How does a binder cover a greasy patch that is ringed with charge? On this helix-turn-helix protein from Paenibacillus, the site is mostly helical, and its leucines and valine lie among lysines, arginines and acidic residues. A partner has to bury the hydrocarbon while leaving each charged group either water or something polar to pair with.

The target sequence is: MSNKSNEKITTIGLDIRESRLKLKYSQAQLALKLDVDKTTISAWERDIRFPNEDYLLRLSTVLGLSLRHLLMVSKNKKMAGLTT

The binder is a nanobody, starting from: QVQLVESGGGLVQAGGSLRLSCAASGFTSSIKFMAWFRRAPGKEREFVAAIDTGDGITYYADSVKGRFTISRDHAKNTVSLQMNSLRPEDTAVYYCAAFAALRDSSGIYRIRTYWGQGTRVTVSA

The predicted pose of the binder on its target:
């Protein structure tokens, strides 16, 4: 694959799930780190709910996800009206 | 625990400039990001800008890119937001935030967000 990123196709939920699994965290373990319920993690990963920017910065800190990428994907979700 | 104190808010005409400052004290070595958020009347708090305390990389909301600059004075544990070309829609209470990663004795990171009290910015037409 030439140097292209996947940013235009991925969702916040997919990013969270993939990064969590790479780090070997359960949804419950991630919820503890972020001080939220496990059901919140599940909802984010299924794109039923969308993290606000406070939680995007927390997710970047915990999962090592690119904050630039998360903010870009978050902007697209806000334009679609799906933020929580 | 981290304490944050903002300053620099006020009334300014459109096209003008303001500089906000935020002083961090307490357990500041655990801070990973410092950020500015804002809340306009009737709206939810929104992200404005952030700086990574490790590498100094900055991040901006699209609505403020090219007009606002976040910077950090490491020696003074302060973060600043230079706001140029201000518009009436920039009117909001601006909040400083610090994102701290605390590792417990078992090695598990827990993330805490610390908020300042807010400083009001009013941009008149």
């Amino acid at each position: 694959m030439s140097n292209k990123s996947n940013e235009k196709i991925t969702t916040i939920g997919l990013d969270i799930r993939e990064s969590r699994l790479k780090l070997k965290y359960s949804q419950a373990q991630l919820a503890l780190k972020l001080d939220v319920d496990k059901t919140t993690i599940s909802a984010w990963e299924r794109d039923i709910r969308f993290p606000n920017e406070d939680y995007l910065l927390r997710l970047s800190t915990v999962l090592g996800l690119s904050l630039r990428h998360l903010l870009m994907v978050s902007k697209n979700k806000k334009m679609a009206g799906l933020t929580t | 625990q981290v304490q944050l104190v903002e300053s620099g808010g006020g009334l300014v005409q459109a096209g003008g400039s303001l500089r906000l400052s935020c002083a961090a004290s307490g357990f500041t070595s655990s801070i990973k990001f410092m950020a500015w958020f804002r809340r306009a009347p009737g709206k939810e708090r929104e992200f404005v800008a952030a700086i990574d305390t490790g590498d100094g990389i900055t991040y901006y909301a699209d609505s403020v890119k090219g007009r606002f600059t976040i910077s950090r004075d490491h020696a003074k544990n302060t973060v600043s937001l230079q706001m140029n070309s201000l518009r009436p829609e920039d009117t909001a209470v601006y909040y400083c935030a610090a994102f701290a990663a605390l590792r417990d004795s078992s090695g598990i990171y827990r993330i805490r967000t610390y908020w300042g009290q807010g400083t009001r910015v009013t941009v008149s037409a």

Nothing here was measured in an experiment: structures and binding effects alike are computational predictions. Residues are numbered sequentially along each chain, not by an antibody scheme. Each step mutates the template, meaning the best design so far.

Step 1 is Y59->N, in CDR2. Of the two designs, the template is predicted to be the far better binder. Its tyrosine rests against the target's L67 and R68, while the variant has no reliably modelled binding position. Asparagine is probably too short and polar to replace the ring.

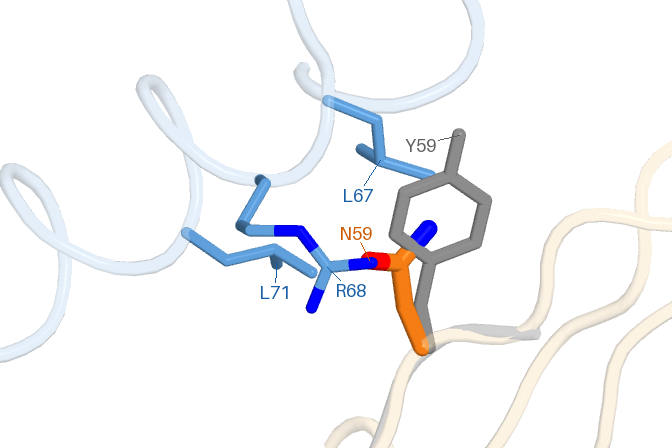
Y59->N laid onto the template's pose, with the old side chain gray, the new one orange and target residues L67, R68 and L71 blue. These views use one predicted model apiece and draw its polar contacts as dashes; some don't hold up in repeat predictions, and the text doesn't count them.

Step 2 is F33->L + T113->S, and predicted affinity falls sharply. In the template, F33 of CDR1 covers target L57 and L67, and T113 of CDR3 hydrogen-bonds to target D54 and R58. Both mutations trim a contacting side chain, but the variant cannot be placed with confidence, and either could be responsible.

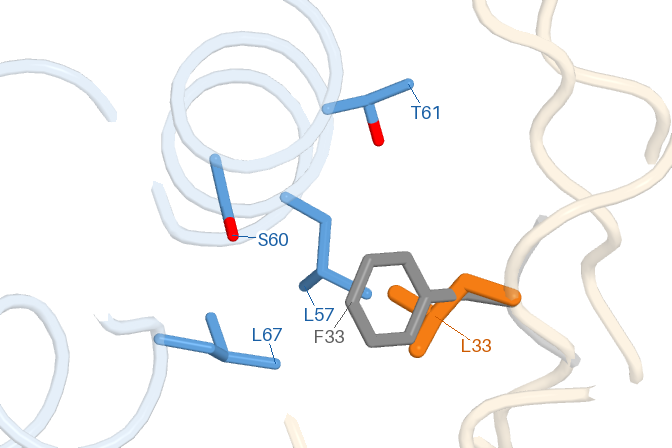
F33->L laid onto the template's pose, beside target L57, S60, T61 and L67.

Step 3 looks at Y59->F + I108->V. The predicted call: much weaker binding. Position 59 keeps its ring but loses its hydroxyl, while I108 in CDR3 has no steady contact to lose. That casts suspicion on the hydroxyl, though a paired change with an uncertain pose cannot prove it matters.

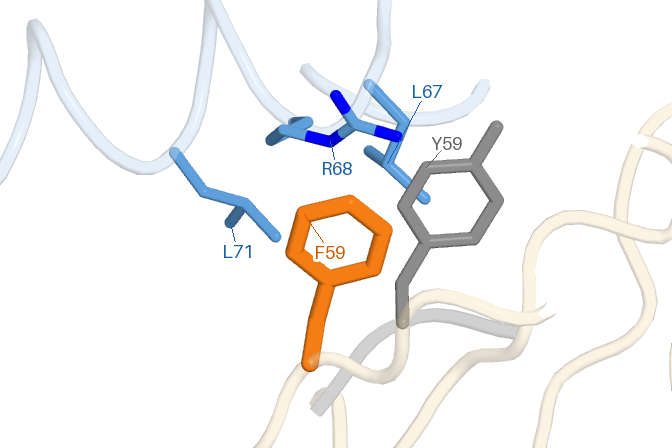
Y59->F with target L67, R68 and L71.

Step 4 combines A50->Y + I108->W + I111->Y, and the template is expected to bind better than the variant. A50 in CDR2 only grazes target L57. I111 in CDR3 nestles against target R58, T61 and V62 and makes a backbone-to-backbone hydrogen bond with target K33. The added aromatics may crowd the interface, but no dependable pose shows where.

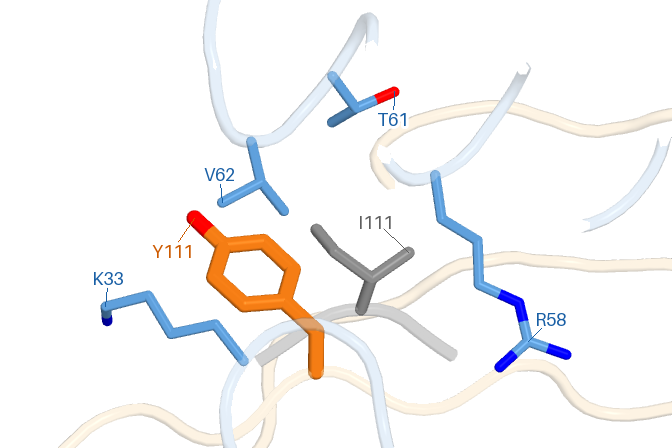
I111->Y with target K33, R58, T61 and V62.

Step 5 is T113->W, after which computed affinity drops steeply. The variant's placement is unresolved, but tryptophan lacks the small hydroxyl group that suits hydrogen bonding to target D54 and R58. It probably also brings too much bulk to this charged spot.

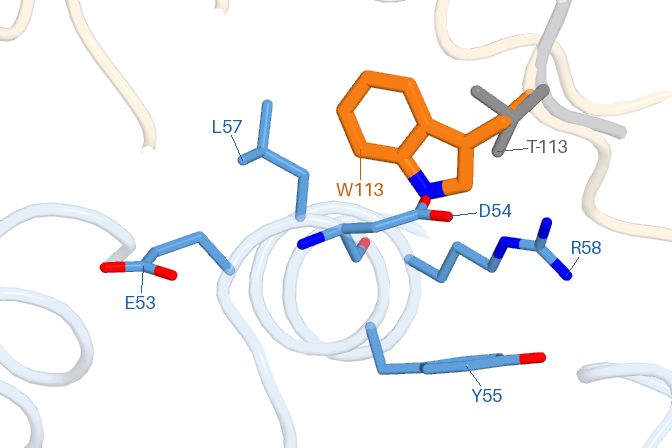
T113->W laid onto the template's pose, among target E53, D54, Y55, L57 and R58.

Step 6 tries K32->L + T58->W + A101->Y. The prediction is a large loss of binding. Beforehand, K32 in CDR1 leans on target T61, T58 in CDR2 brushes target R68, and A101 in CDR3 makes no lasting contact. The variant has no trustworthy pose, so contacts cannot divide the blame.

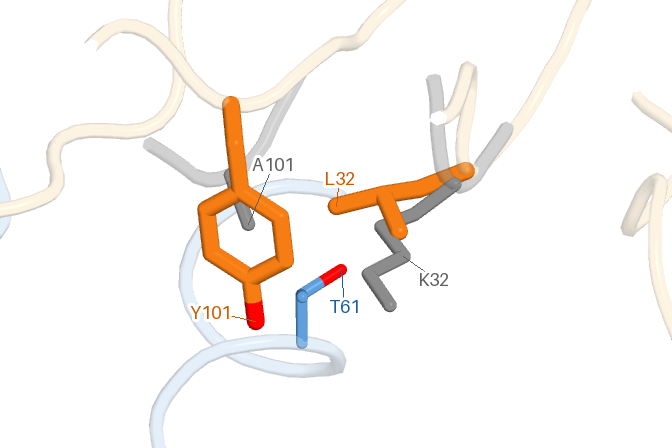
K32->L + A101->Y with target T61.

Step 7 takes T58->W alone. Between template and variant, the prediction favors the template. A large ring seems unwelcome at this edge near target R68, although the uncertain pose leaves the reason open. The loss is milder than in step 6, suggesting that one or both of the other mutations there add a cost.

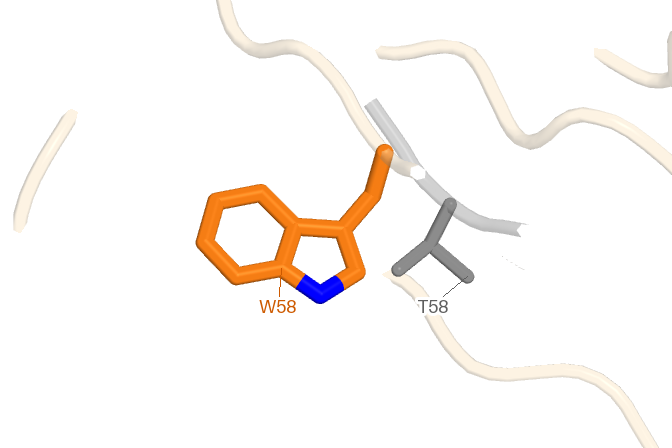
T58->W, with no target residue near enough to be drawn.

Step 8 is F33->L + Y109->Q, and modelled affinity decreases greatly. Y109 in CDR3 only skims target K33, whereas the binder's F33 sits on target L57 and L67. The new contacts cannot be read reliably. F33->L is shared with step 2, which makes the lost ring the likelier cause.

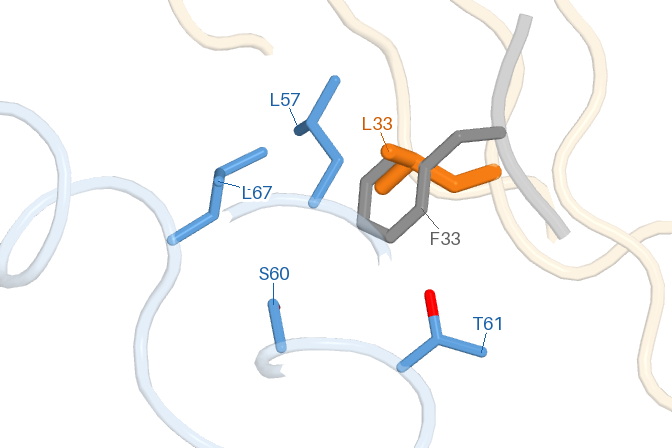
F33->L with target L57, S60, T61 and L67.

Step 9 brings Y59->V + F99->W + I111->P. The computed verdict is far weaker binding, with no settled pose. All three positions touch the target in the template, with F99 of CDR3 lying against target D54, L57 and R58. Proline restricts the backbone and has no amide hydrogen, so it could disturb the pairing with target K33, but the other mutations are equally plausible culprits.

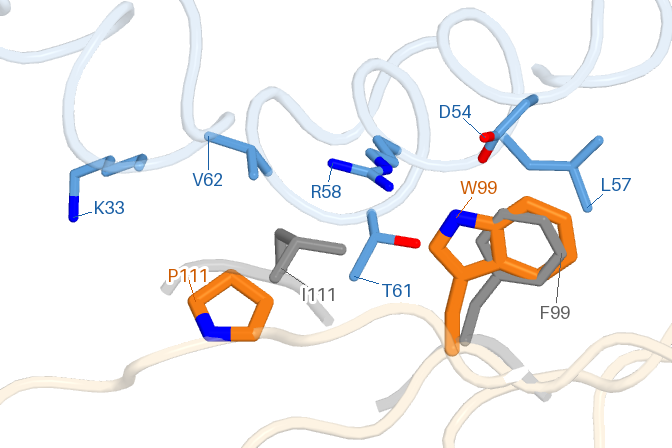
I111->P + F99->W laid onto the template's pose, with target K33, D54, L57, R58, T61 and V62.

Step 10 is R110->E, in CDR3. Neither design is predicted to be the better binder, so the template stays. The arginine lightly touches target L32 and K33, and the glutamate grazes only K33. Elsewhere, binder R45 gains a salt bridge to target D54 and binder F33 and F37 gain some packing, while T113 loses its hydrogen bond to that aspartate. These shifts may cancel out.

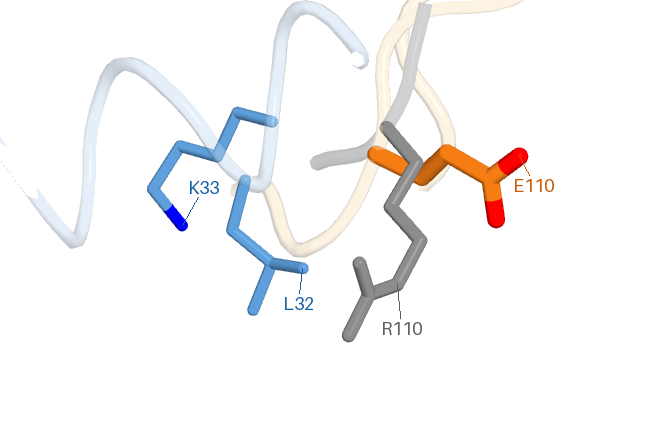
R110->E with target L32 and K33.

Step 11 is Y109->L. Predicted affinity increases, and the variant becomes the template. Leucine, like tyrosine, hardly reaches target K33, so its own contacts do not explain the gain. However, binder F33 now meets target S60, and binder I111 meets target L34. Perhaps the smaller residue lets the loops settle more closely.

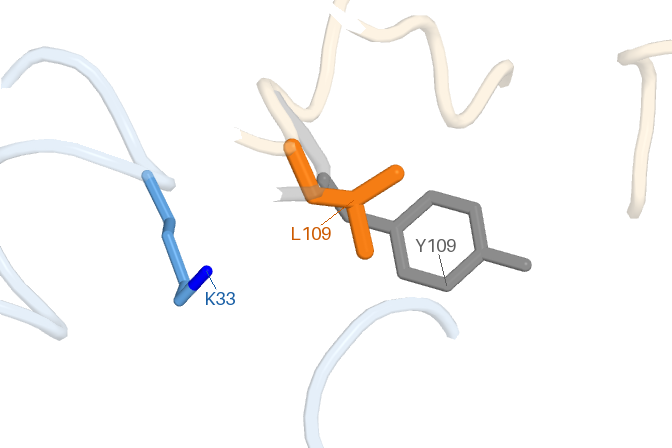
Y109->L with target K33.

Step 12 examines F99->L + I111->P. The predicted call: strongly reduced binding. The template's F99 and I111 both lie against target R58 and its neighbors, and the variant finds no convincing position. As in step 9, proline may upset the backbone hydrogen bond to target K33, though again it does not come alone.

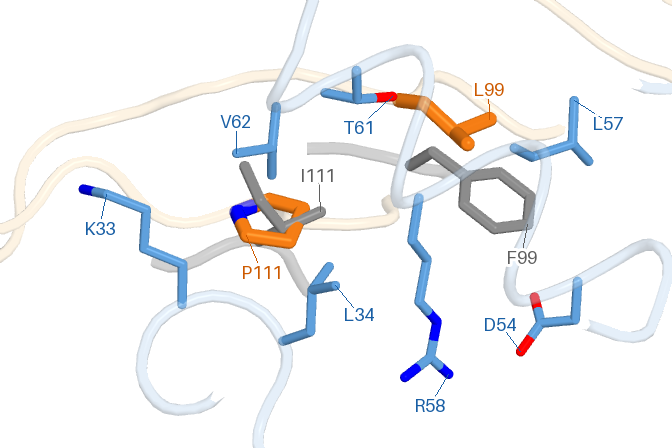
I111->P + F99->L with target K33, L34, D54, L57, R58, T61 and V62.

Step 13 is K32->H + I57->S + I111->V. Of the two designs, the variant is the better predicted binder, and all three mutations carry forward. H32 still rests on target T61, and S57 in CDR2 still just reaches target R68. V111 keeps the backbone bond to target K33 and the packing on R58, T61 and V62, but gives up L34. These contacts offer no clear explanation, and no single mutation can take the credit.

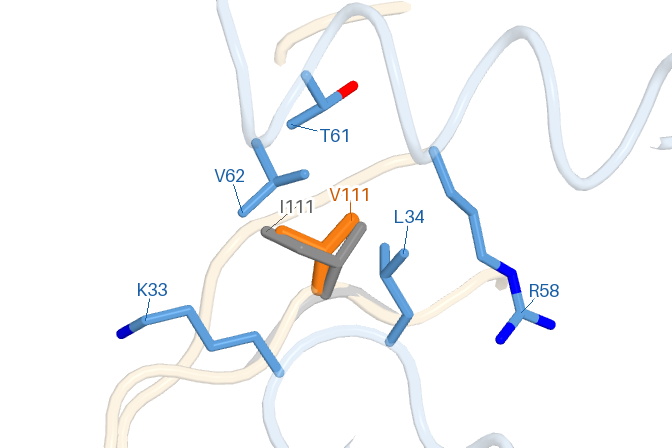
I111->V with target K33, L34, R58, T61 and V62.

Step 14 is F99->V + R112->H. Computed affinity rises, and both mutations join the template. V99 holds on to target L57 and R58 but releases D54, which the binder's framework residue W115 now contacts. H112 brushes target R58, where the arginine had no steady partner, and binder F47 loses target L57. A smaller residue at 99 may make room for W115, and removing a positive charge near target R58 may ease repulsion. This step cannot separate the two ideas.

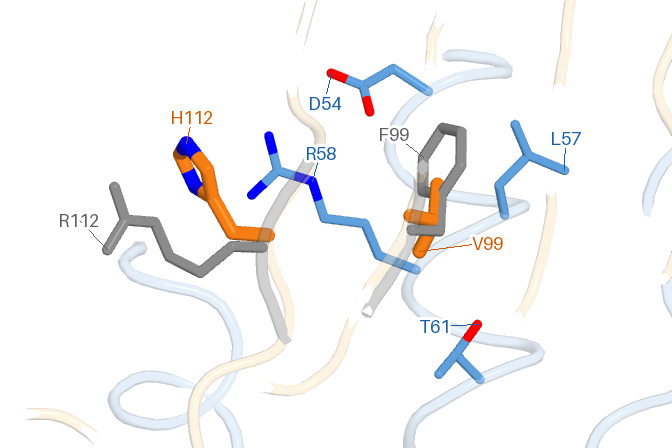
F99->V + R112->H with target D54, L57, R58 and T61.

Step 15 tests R110->Y + V111->I. The prediction is much poorer binding. In this template, R110 lies along target L32 and K33, whereas the tyrosine contacts K33 and D35. The binder shifts, and its framework residue F37 loses target L57. Isoleucine makes the same contacts as valine and served in earlier templates, so the tyrosine is the more likely cause.

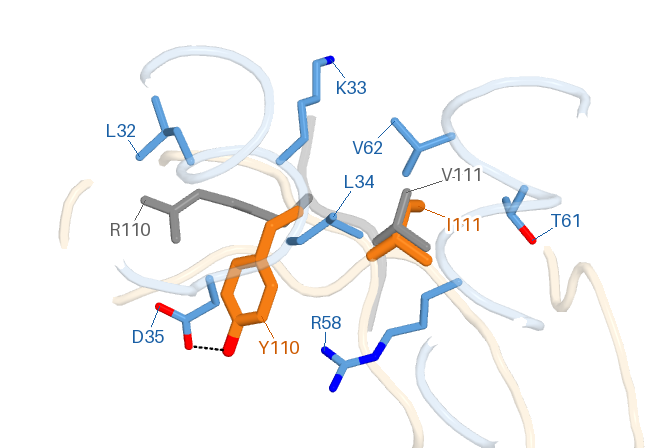
V111->I + R110->Y with target L32, K33, L34, D35, R58, T61 and V62.

Step 16 is F33->E + S57->T, and the template is expected to bind far better. Glutamate hydrogen-bonds to target S60 but abandons the ring's packing on target L57 and L67, and T57 loses the serine's light touch on target R68. Contacts rearrange more widely too: binder F47 trades target E53 for L70, and binder T58 loses its backbone bond to target R68. A new hydrogen bond probably cannot pay for putting a charge beside leucines.

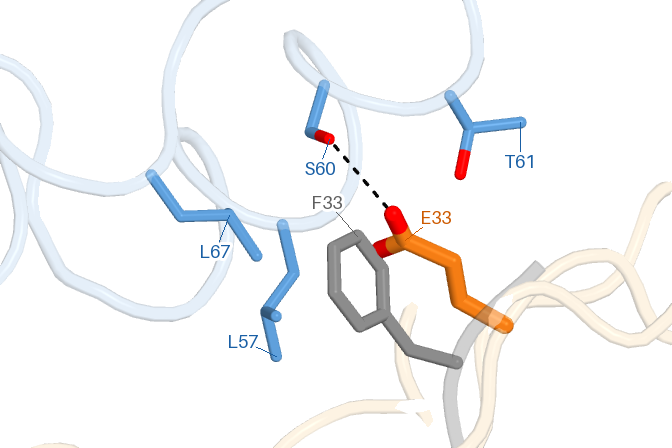
F33->E with target L57, S60, T61 and L67.

Step 17 is F33->L + T113->M, following which predicted affinity decreases sharply. L33 still reaches target L57 and L67, but no longer S60. M113 lies against target D54, L57 and R58 without threonine's hydrogen bonds. Elsewhere, binder V99 gains target T61 and binder R110 loses target L32. The extra nonpolar contact seems a poor exchange for the ring and the polar bonds, although their separate costs are unknown.

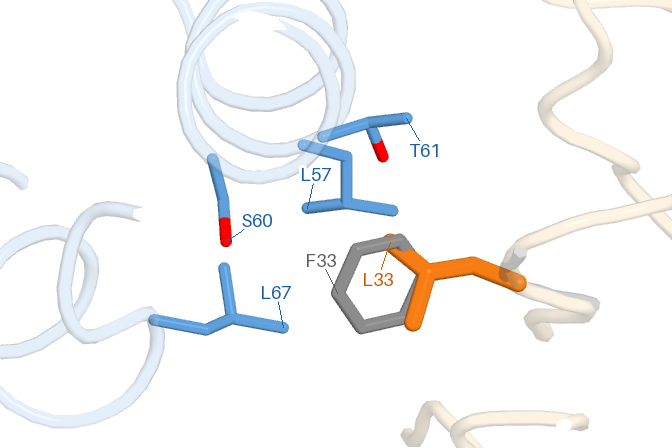
F33->L beside target L57, S60, T61 and L67.

The best design overall is the one from step 14, which is predicted to bind far better than the start and has a confidently modelled interface. It carries K32->H + I57->S + F99->V + Y109->L + I111->V + R112->H.

Its sequence is: QVQLVESGGGLVQAGGSLRLSCAASGFTSSIHFMAWFRRAPGKEREFVAAIDTGDGSTYYADSVKGRFTISRDHAKNTVSLQMNSLRPEDTAVYYCAAVAALRDSSGILRVHTYWGQGTRVTVSA

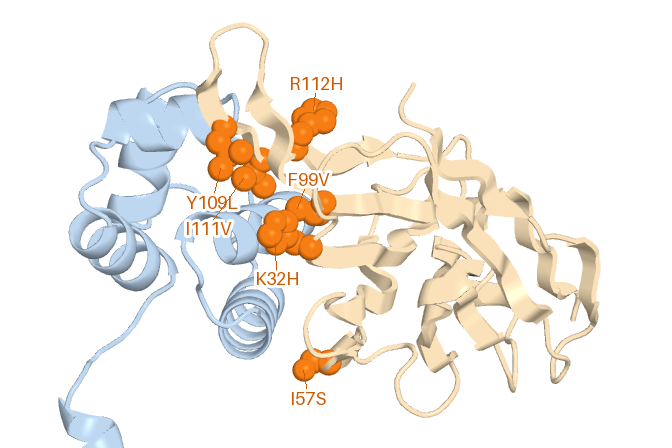
The whole final complex, with the target pale blue, the binder pale orange and the side chains that differ from the start as orange spheres.

So what does this target want? The predictions favor aromatic cover for its leucines: binder F33 over target L57, S60 and L67, and binder Y59 over target L67, R68 and L71. Every variant that alters either residue is predicted to bind far worse, though only Y59->N is tested alone. The framework's F37 and F47 extend that cover, while W115 meets target D54 and D62 forms a salt bridge with target K75. No step varies those framework residues.

In CDR3, the predictions favor compact side chains. The best design has valine at 99 against target L57 and R58, valine at 111 with its backbone paired to target K33, and threonine at 113 to hydrogen-bond with target D54 and R58. Leucine is preferred to tyrosine at 109, the only gain traced to a single mutation. They argue against tryptophan at binder positions 58 and 113 and, less certainly because the mutations come in groups, against a charge at 33, tyrosine at 110, and proline or tyrosine at 111. The favored pattern keeps rings on the greasy patch and a small polar partner at the charged rim, with little added bulk around them.